Reshaping a minibinder against an Lsr2 family protein

The target was an Lsr2 family protein from Thermomonosporaceae. The site took in a largely hydrophobic surface formed by helix, strand and loop residues, together with a helical region later in the chain where nonpolar and charged side chains lay close together.

Target sequence: MAEKVIRVDDIDGSEGADVAKRDFEVLDRTFTIDLNDDNYKRLNEMLDALAPFIENAAEVKQAGKGRKSRTAKIKGYTNGDVRAWALREDIEVSERGKISDEVYAAFIEAHPDAKPDA

The starting design was a minibinder of 69 residues in three helices: SRIEKALNLLRELARGENLSEETLFILMDLALKIYYVAKRERASPELIRRIRRLHNRIFDRYMERRRSQ

Structure prediction before any mutation:
């Protein structure tokens, strides 16, 4: 019996023969998603529409460089994780500032696996 | 507005069921950036709330996917 692989578009659930694994880059990272041809075009249009939000930030390059700081204050998470969690919890973290020790402590309390080794 | 266009496109991309942890992280980070731009441009409270809701849904999915690894 021949094996049939059916790929499913990750956005709309379609099963067309044109659904294929697609790579794209955001914030200097490569991502993979299964998309049909039309949704792949839409992804590229979305990335173009979002580019000013990304490129308007020296933060894009700083975010990539900020990965090293995650090993000093928390384990297994990045500063991006902490900022996103803060927004989720309605905790104010300024757009342009260092994450306070108080915010890191609150993050660790909510995520015990982020506690650095003693 | 450009913020609404960005939010609508982000919402469409986030509807995918099988998004990887890394894709969810990037979508979450984009939502955060849109939130900061909206705050700087003093977008309506309703638009800011919509941005936060999308961000929070992506965050929850990101954390779920992260834990199933």
């Amino acid at each position: 019996m021949a094996e049939k692989v059916i790929r499913v578009d990750d956005i709309d659930g379609s099963e067309g023969a044109d659904v294929a694994k697609r790579d794209f880059e955001v914030l200097d990272r490569t991502f993979t998603i299964d998309l049909n041809d039309d949704n792949y075009k839409r992804l590229n249009e979305m990335l173009d529409a979002l580019a000013p939000f990304i490129e308007n930030a020296a933060e894009v390059k700083q975010a990539g460089k900020g990965r090293k700081s995650r090993t000093a204050k928390i384990k297994g998470y990045t500063n991006g994780d902490v900022r996103a969690w803060a927004l989720r919890e309605d905790i104010e973290v300024s757009e342009r500032g260092k994450i306070s020790d108080e915010v890191y402590a609150a993050f660790i309390e909510a995520h015990p696996d982020a506690k650095p080794d003693a | 507005s450009r913020i609404e266009k960005a939010l609508n496109l982000l919402r469409e991309l986030a509807r995918g069921e099988n998004l990887s942890e890394e894709t969810l992280f990037i979508l979450m980070d984009l939502a955060l950036k849109i939130y900061y731009v909206a705050k700087r441009e003093r977008a309506s409270p309703e638009l800011i709330r919509r941005i936060r809701r999308l961000h929070n849904r992506i965050f929850d999915r990101y954390m779920e996917r992260r834990r199933s690894q």

Every statement about binding here rests on a computer's assessment of a modelled interface, so neither structures nor outcomes were measured. Each variant was made from the best design so far, called the reference, and ranked against it.

Ile3Thr, near the start of the binder's first helix, ranked about the same as the starting design and was not kept. Isoleucine had rested against target Phe53, whereas the smaller, more polar threonine found no lasting partner. The pose shifted, and binder Lys33 met target Asn56. The original contact seemed dispensable.

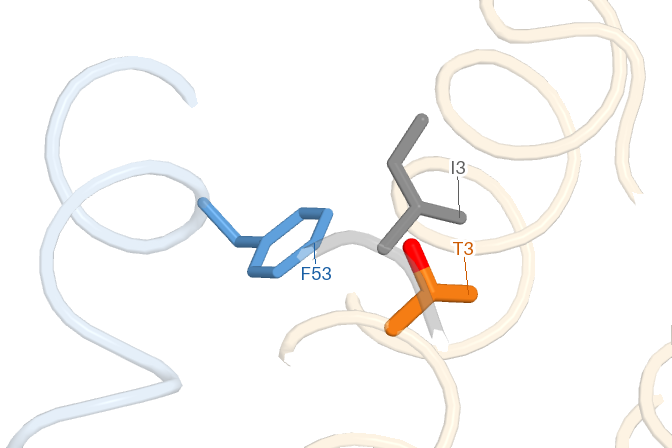
Ile3Thr beside target Phe53, with the old side chain in gray, the new one in orange and the target's residues in blue. In every panel, a dashed line is a polar contact in that particular model; the text goes by what most predictions agree on, which may be fewer bonds.

Asn56Asp, in the binder's third helix, left the ranking essentially unchanged, and the reference stayed. Both side chains lay against target Arg88, and the added negative charge produced no salt bridge with it. Binder Arg52 gained a hydrogen bond to the backbone of target Leu87, without evident benefit.

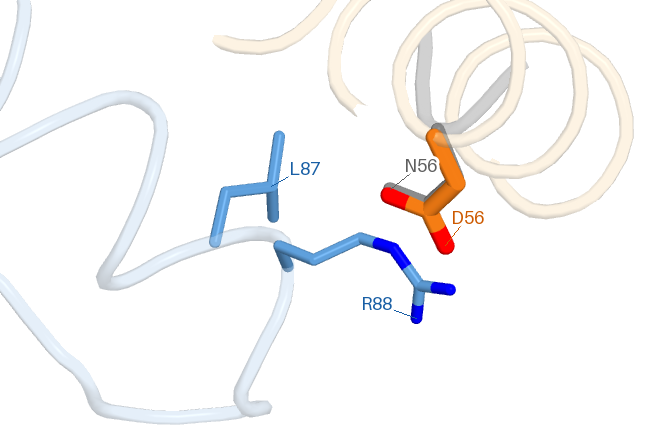
Asn56Asp with target Leu87 and Arg88.

Leu13Phe, in the first helix, ranked far better and became the reference. Leucine had touched target Ile11, Leu43 and Met46; phenylalanine kept these and also reached Asn39 and Arg42. The larger ring probably filled this mostly hydrophobic patch more completely. The pose shifted too: binder Arg2 gained hydrogen bonds to the backbone of target Asp48 and Ala49, while binder Tyr36 lost its bond to the backbone of target Val93.

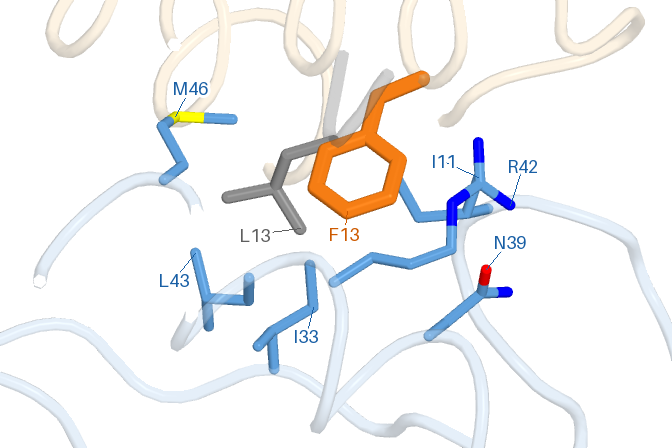
Leu13Phe among target Ile11, Ile33, Asn39, Arg42, Leu43 and Met46.

Ala6Val + Arg66Met ranked far worse and was discarded. In the first helix, valine kept alanine's contact with target Leu50 and added Met46, but nearby binder Arg2 lost its hydrogen bonds to the target backbone. In the third helix, arginine had bonded to the backbone of target Gly76 and leaned on Tyr77, and methionine held neither. Crowding at position 6, the lost anchor at position 66, or both could have been responsible.

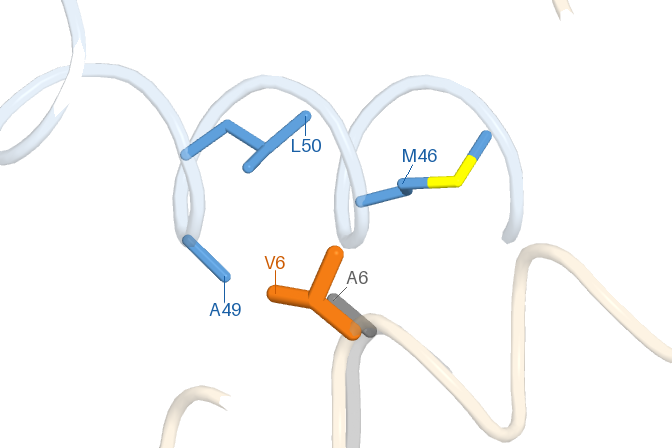
Ala6Val near target Met46, Ala49 and Leu50.

With Phe13Leu + Val37Ile, the design ranked far worse, so Phe13 stayed. The pose moved, and the restored leucine touched target Phe24 instead of the patch around Leu43 and Met46. In the second helix, isoleucine met target Phe53 just as valine had. Given the earlier result at position 13, removal of the ring was the likelier cause, although Val37Ile was not tested alone.

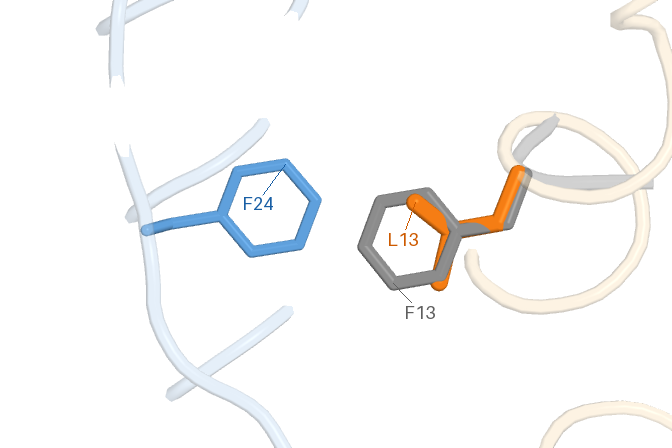
Phe13Leu near target Phe24, with the old binder laid onto the new pose.

Arg52Lys, in the third helix, ranked level with the reference and was not adopted. Like arginine, lysine lay along target Leu87 and formed a salt bridge with Asp90. A long side chain ending in a positive charge appeared sufficient here.

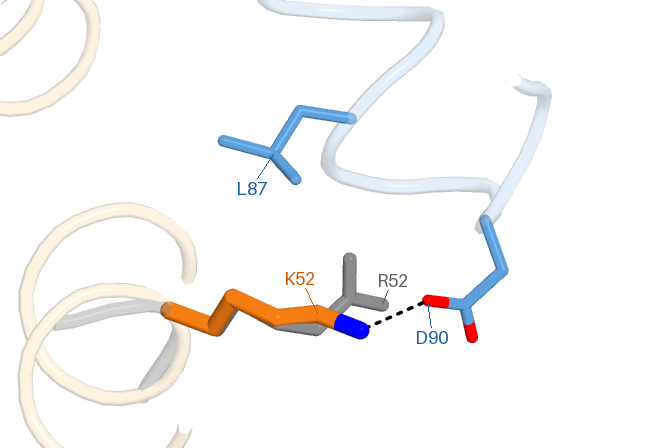
Arg52Lys with target Leu87 and Asp90.

Lys39Asn, in the second helix, made no real difference to the ranking and was set aside. Lysine had only grazed target Glu92, and the shorter asparagine had no persistent contact. Binder Tyr36 also lost touch with target Ser94. Position 39 evidently sat at the margin of the interface.

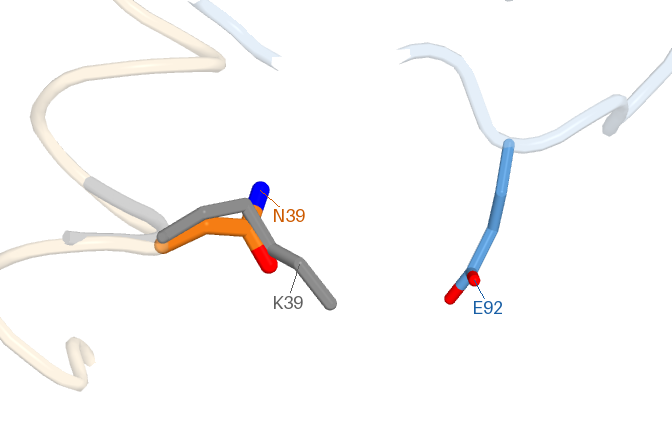
Lys39Asn near target Glu92.

Asp29Met + Phe59Tyr ranked far better, and both replacements joined Phe13 in the new reference. In the second helix, aspartate had touched only target Phe31, while methionine also reached Leu27 and Gly80. In the third helix, tyrosine kept phenylalanine's contacts with target Ala84, Trp85 and Arg88. Binder Ile26, Leu30 and Leu32 gained contacts with target Phe24, Met46 and Leu27, respectively, although binder Arg2 lost its backbone hydrogen bonds. Burying a charge among nonpolar groups is costly, so exchanging aspartate for a flexible hydrophobic chain was a plausible explanation, but neither replacement was tried alone and the credit belonged to the pair.

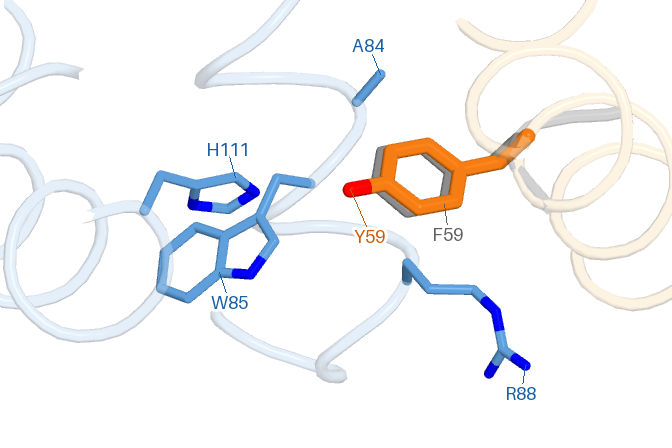
Phe59Tyr with target Ala84, Trp85, Arg88 and His111.

Ile3Tyr ranked on a par with this new reference and was not carried forward. Isoleucine by now only brushed target Phe53, and tyrosine made no stable contact despite its size. Binder Val37 and Glu41 also parted from target Phe53. As with threonine, position 3 seemed to matter little.

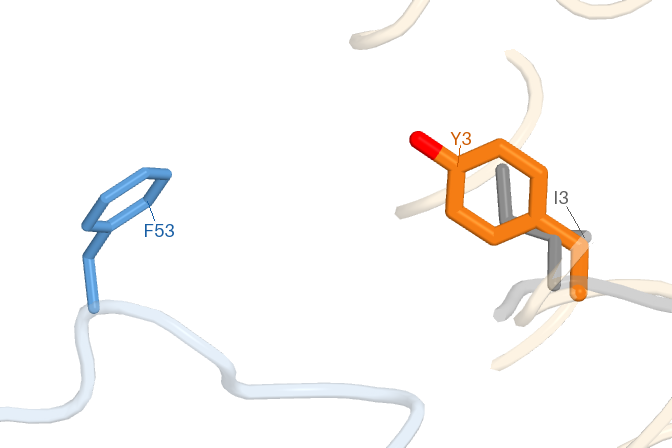
Ile3Tyr beside target Phe53.

For Leu19Met + Glu41Leu the ranking held steady, and so did the reference. Methionine, in the loop after the first helix, took over leucine's contact with target Ile11. In the second helix, leucine replaced glutamate against target Phe53. New hydrogen bonds ran from binder His55 to the backbone of target Ala84 and from binder Tyr59 to target His111. Trading an acid for a hydrophobic residue thus brought no visible gain in this pairing.

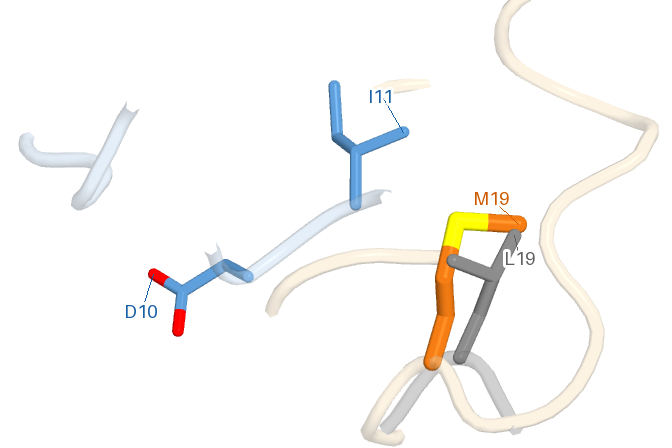
Leu19Met with target Asp10 and Ile11.

Ala6Tyr ranked far worse and was dropped. Tyrosine touched target Ala49 as well as alanine's partner Leu50, but its neighbours along the first helix gave up contacts: binder Arg2 with target Ala49, binder Leu9 with target Glu45, and binder Phe13 with target Asn39. New contacts from the second helix did not compensate. The bulky ring probably wedged the first helix out of position, a reading consistent with the earlier variant containing valine here.

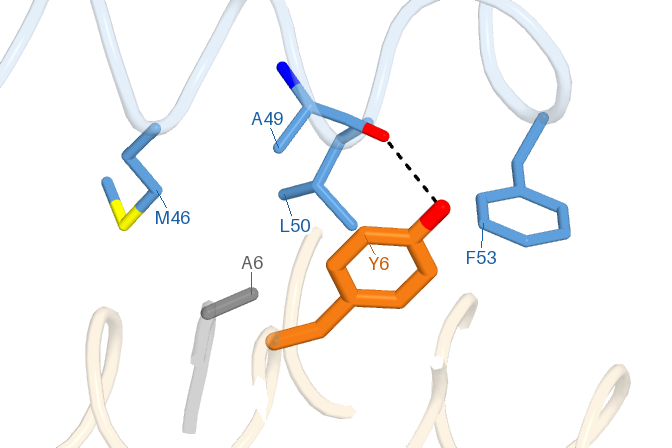
Ala6Tyr among target Met46, Ala49, Leu50 and Phe53.

Leu32Phe + Tyr59Gln ranked worse, leaving the reference in place. In the second helix, phenylalanine retained leucine's contacts with target Leu27, Arg83 and Leu87 and added Val93. Glutamine stayed against target Ala84 and hydrogen bonded to Arg88, but no longer reached Trp85. The salt bridge between binder Arg52 and target Asp90 also disappeared. Loss of aromatic packing at position 59 may have hurt, though the extra bulk at position 32 could not be ruled out.

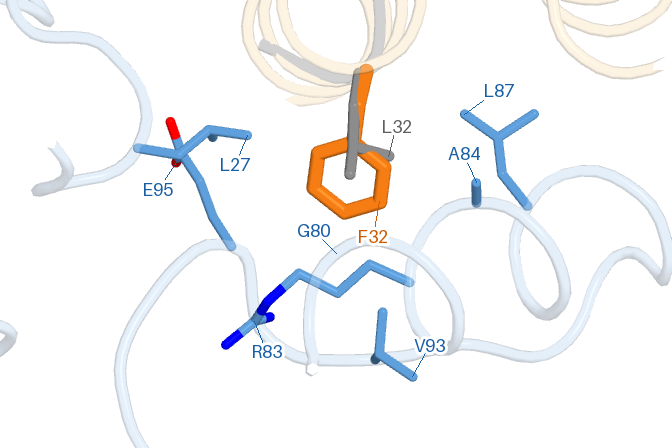
Leu32Phe with target residues including Leu27, Arg83, Leu87 and Val93.

Tyr35His, in the second helix, ranked neither better nor worse and was not retained. The smaller ring still rested on target Leu87 but lacked tyrosine's hydrogen bond to Glu92. Meanwhile, binder Leu27 reached target Ile11, and binder His55 bonded to the backbone of target Ala84. The lost bond was either minor or offset by these gains.

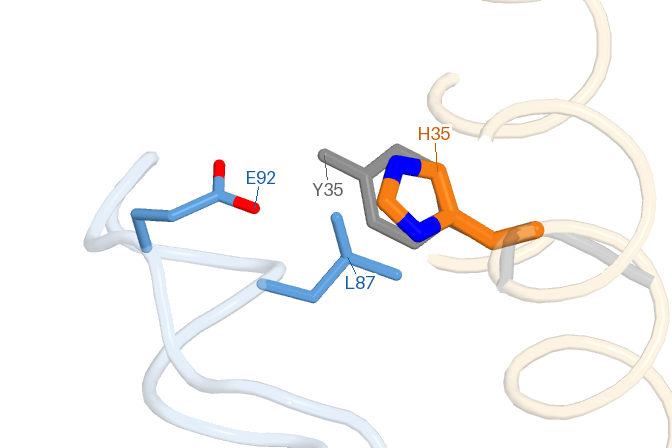
Tyr35His with target Leu87 and Glu92.

A similar rank to the reference came from Glu22His + Arg52Lys, which was passed over. Glutamate, early in the second helix, had no regular partner, whereas histidine formed a hydrogen bond to the backbone of target Thr32. Lysine preserved the contact with target Leu87 and the salt bridge with Asp90, though not arginine's bond to the Leu87 backbone. Exposed hydrogen bonds compete with water, which may be why these changes counted for little.

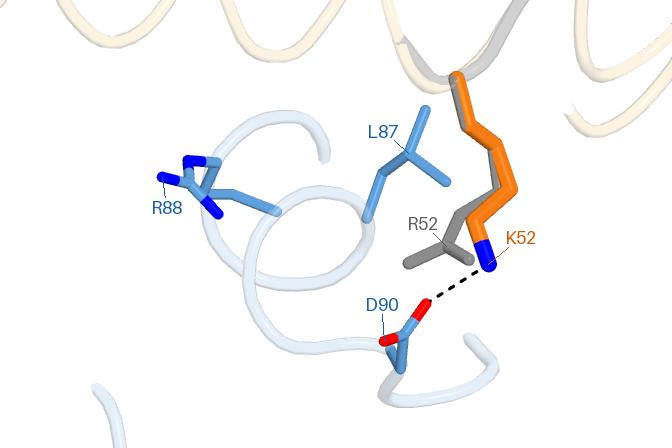
Arg52Lys near target Leu87, Arg88 and Asp90.

Tyr59Arg ranked worse, and tyrosine was kept. The ring had lain against target Ala84, Trp85 and Arg88. Arginine touched only Arg88, bringing like charges close together. Contacts of binder Thr23 with target Asp10 and of binder Glu41 with target Phe53 were lost as well. Repulsion may have contributed, but the feature shared with the glutamine variant was the missing contact with target Trp85, which suggested a preference for an aromatic ring.

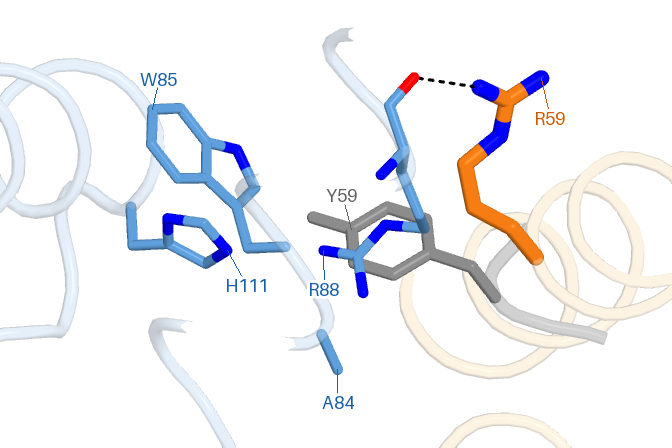
Tyr59Arg with target Ala84, Trp85, Arg88 and His111.

Met28Val, in the second helix, scarcely moved the ranking and was not taken up. Methionine had sat against target Ala84, which the shorter valine only just reached. Binder Phe25 gained a contact with target Asp81, and binder Arg2 bonded to the backbone of target Ala49. A long side chain did not appear necessary at position 28.

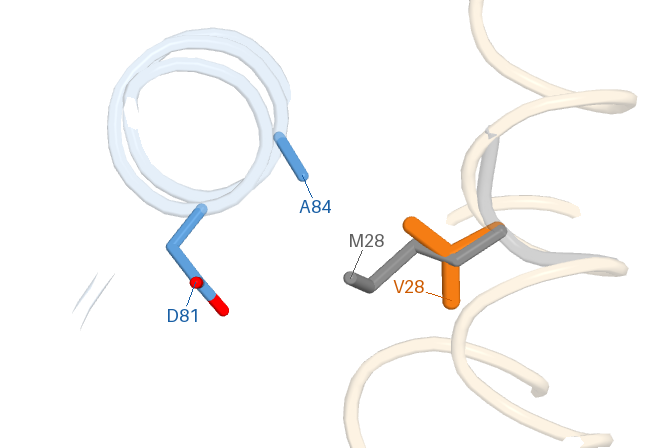
Met28Val near target Asp81 and Ala84.

Leu9Tyr, in the first helix, ranked about equal to the reference and did not displace it. Tyrosine kept leucine's contacts with target Arg42, Glu45 and Met46 and added a hydrogen bond to Glu45, while binder Leu10 lost touch with target Met46. Unlike position 6, this position seemed to have room for a ring, though it drew no clear advantage from one.

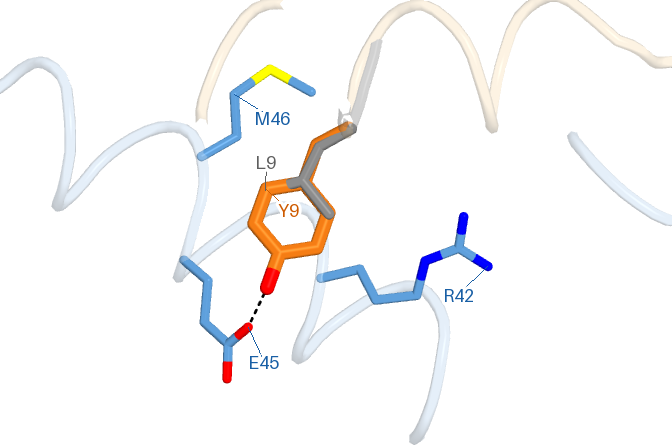
Leu9Tyr with target Arg42, Glu45 and Met46.

Glu22Arg + Tyr35His ranked much like the reference, which remained as it was. Arginine reached the backbone of target Thr32 with a hydrogen bond that glutamate had not made. Histidine again kept the contact with target Leu87 and gave up the bond to Glu92. Both observations agreed with the earlier signs that these polar interactions had little influence.

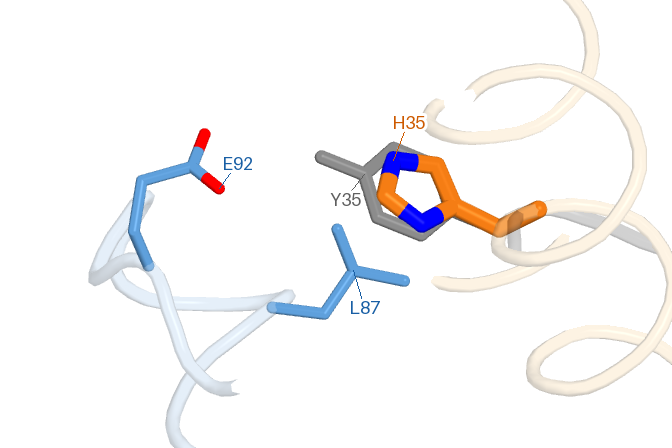
Tyr35His beside target Leu87 and Glu92.

The best design overall carried Leu13Phe + Asp29Met + Phe59Tyr. It ranked far better than the starting design, and its interface was predicted with confidence.

Final sequence: SRIEKALNLLREFARGENLSEETLFILMMLALKIYYVAKRERASPELIRRIRRLHNRIYDRYMERRRSQ

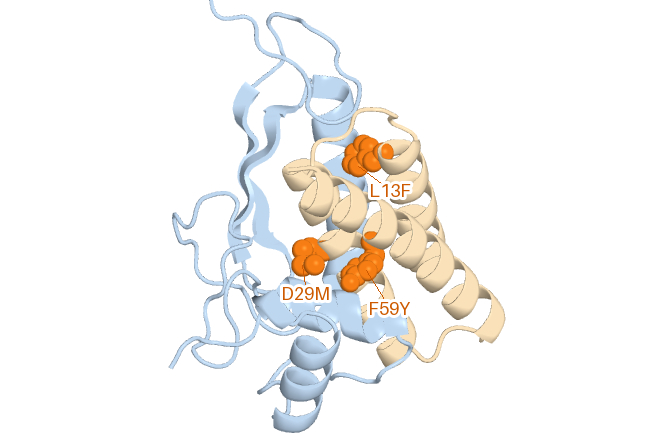
The whole final complex, with the target in pale blue, the binder in pale orange and the side chains that differ from the start as orange spheres.

Against this target, the predictions favored well-fitted hydrophobic side chains on all three binder helices. They preferred phenylalanine to leucine at position 13, facing target Ile11, Leu43 and Met46, and a small alanine at position 6, facing target Leu50. They also favored methionine at position 29, against target Leu27 and Phe31, paired with tyrosine at position 59, against target Ala84, Trp85 and Arg88. Around this core, the best model retained salt bridges from binder Lys33 and Arg40 to target Glu95, from binder Asp60 to target Arg88, and from binder Arg52 to target Asp90, where lysine served equally well.

The predictions disfavored bulk at binder position 6 and loss of the ring at position 13 or 59, including a positive charge at 59 beside target Arg88. Arg66Met and Leu32Phe remained suspect, having appeared only in pairs that ranked worse. Binder positions 3, 9, 19, 22, 28, 35, 39, 41 and 56 tolerated the replacements tried, and extra hydrogen bonds at the margins brought no clear gain in predicted binding.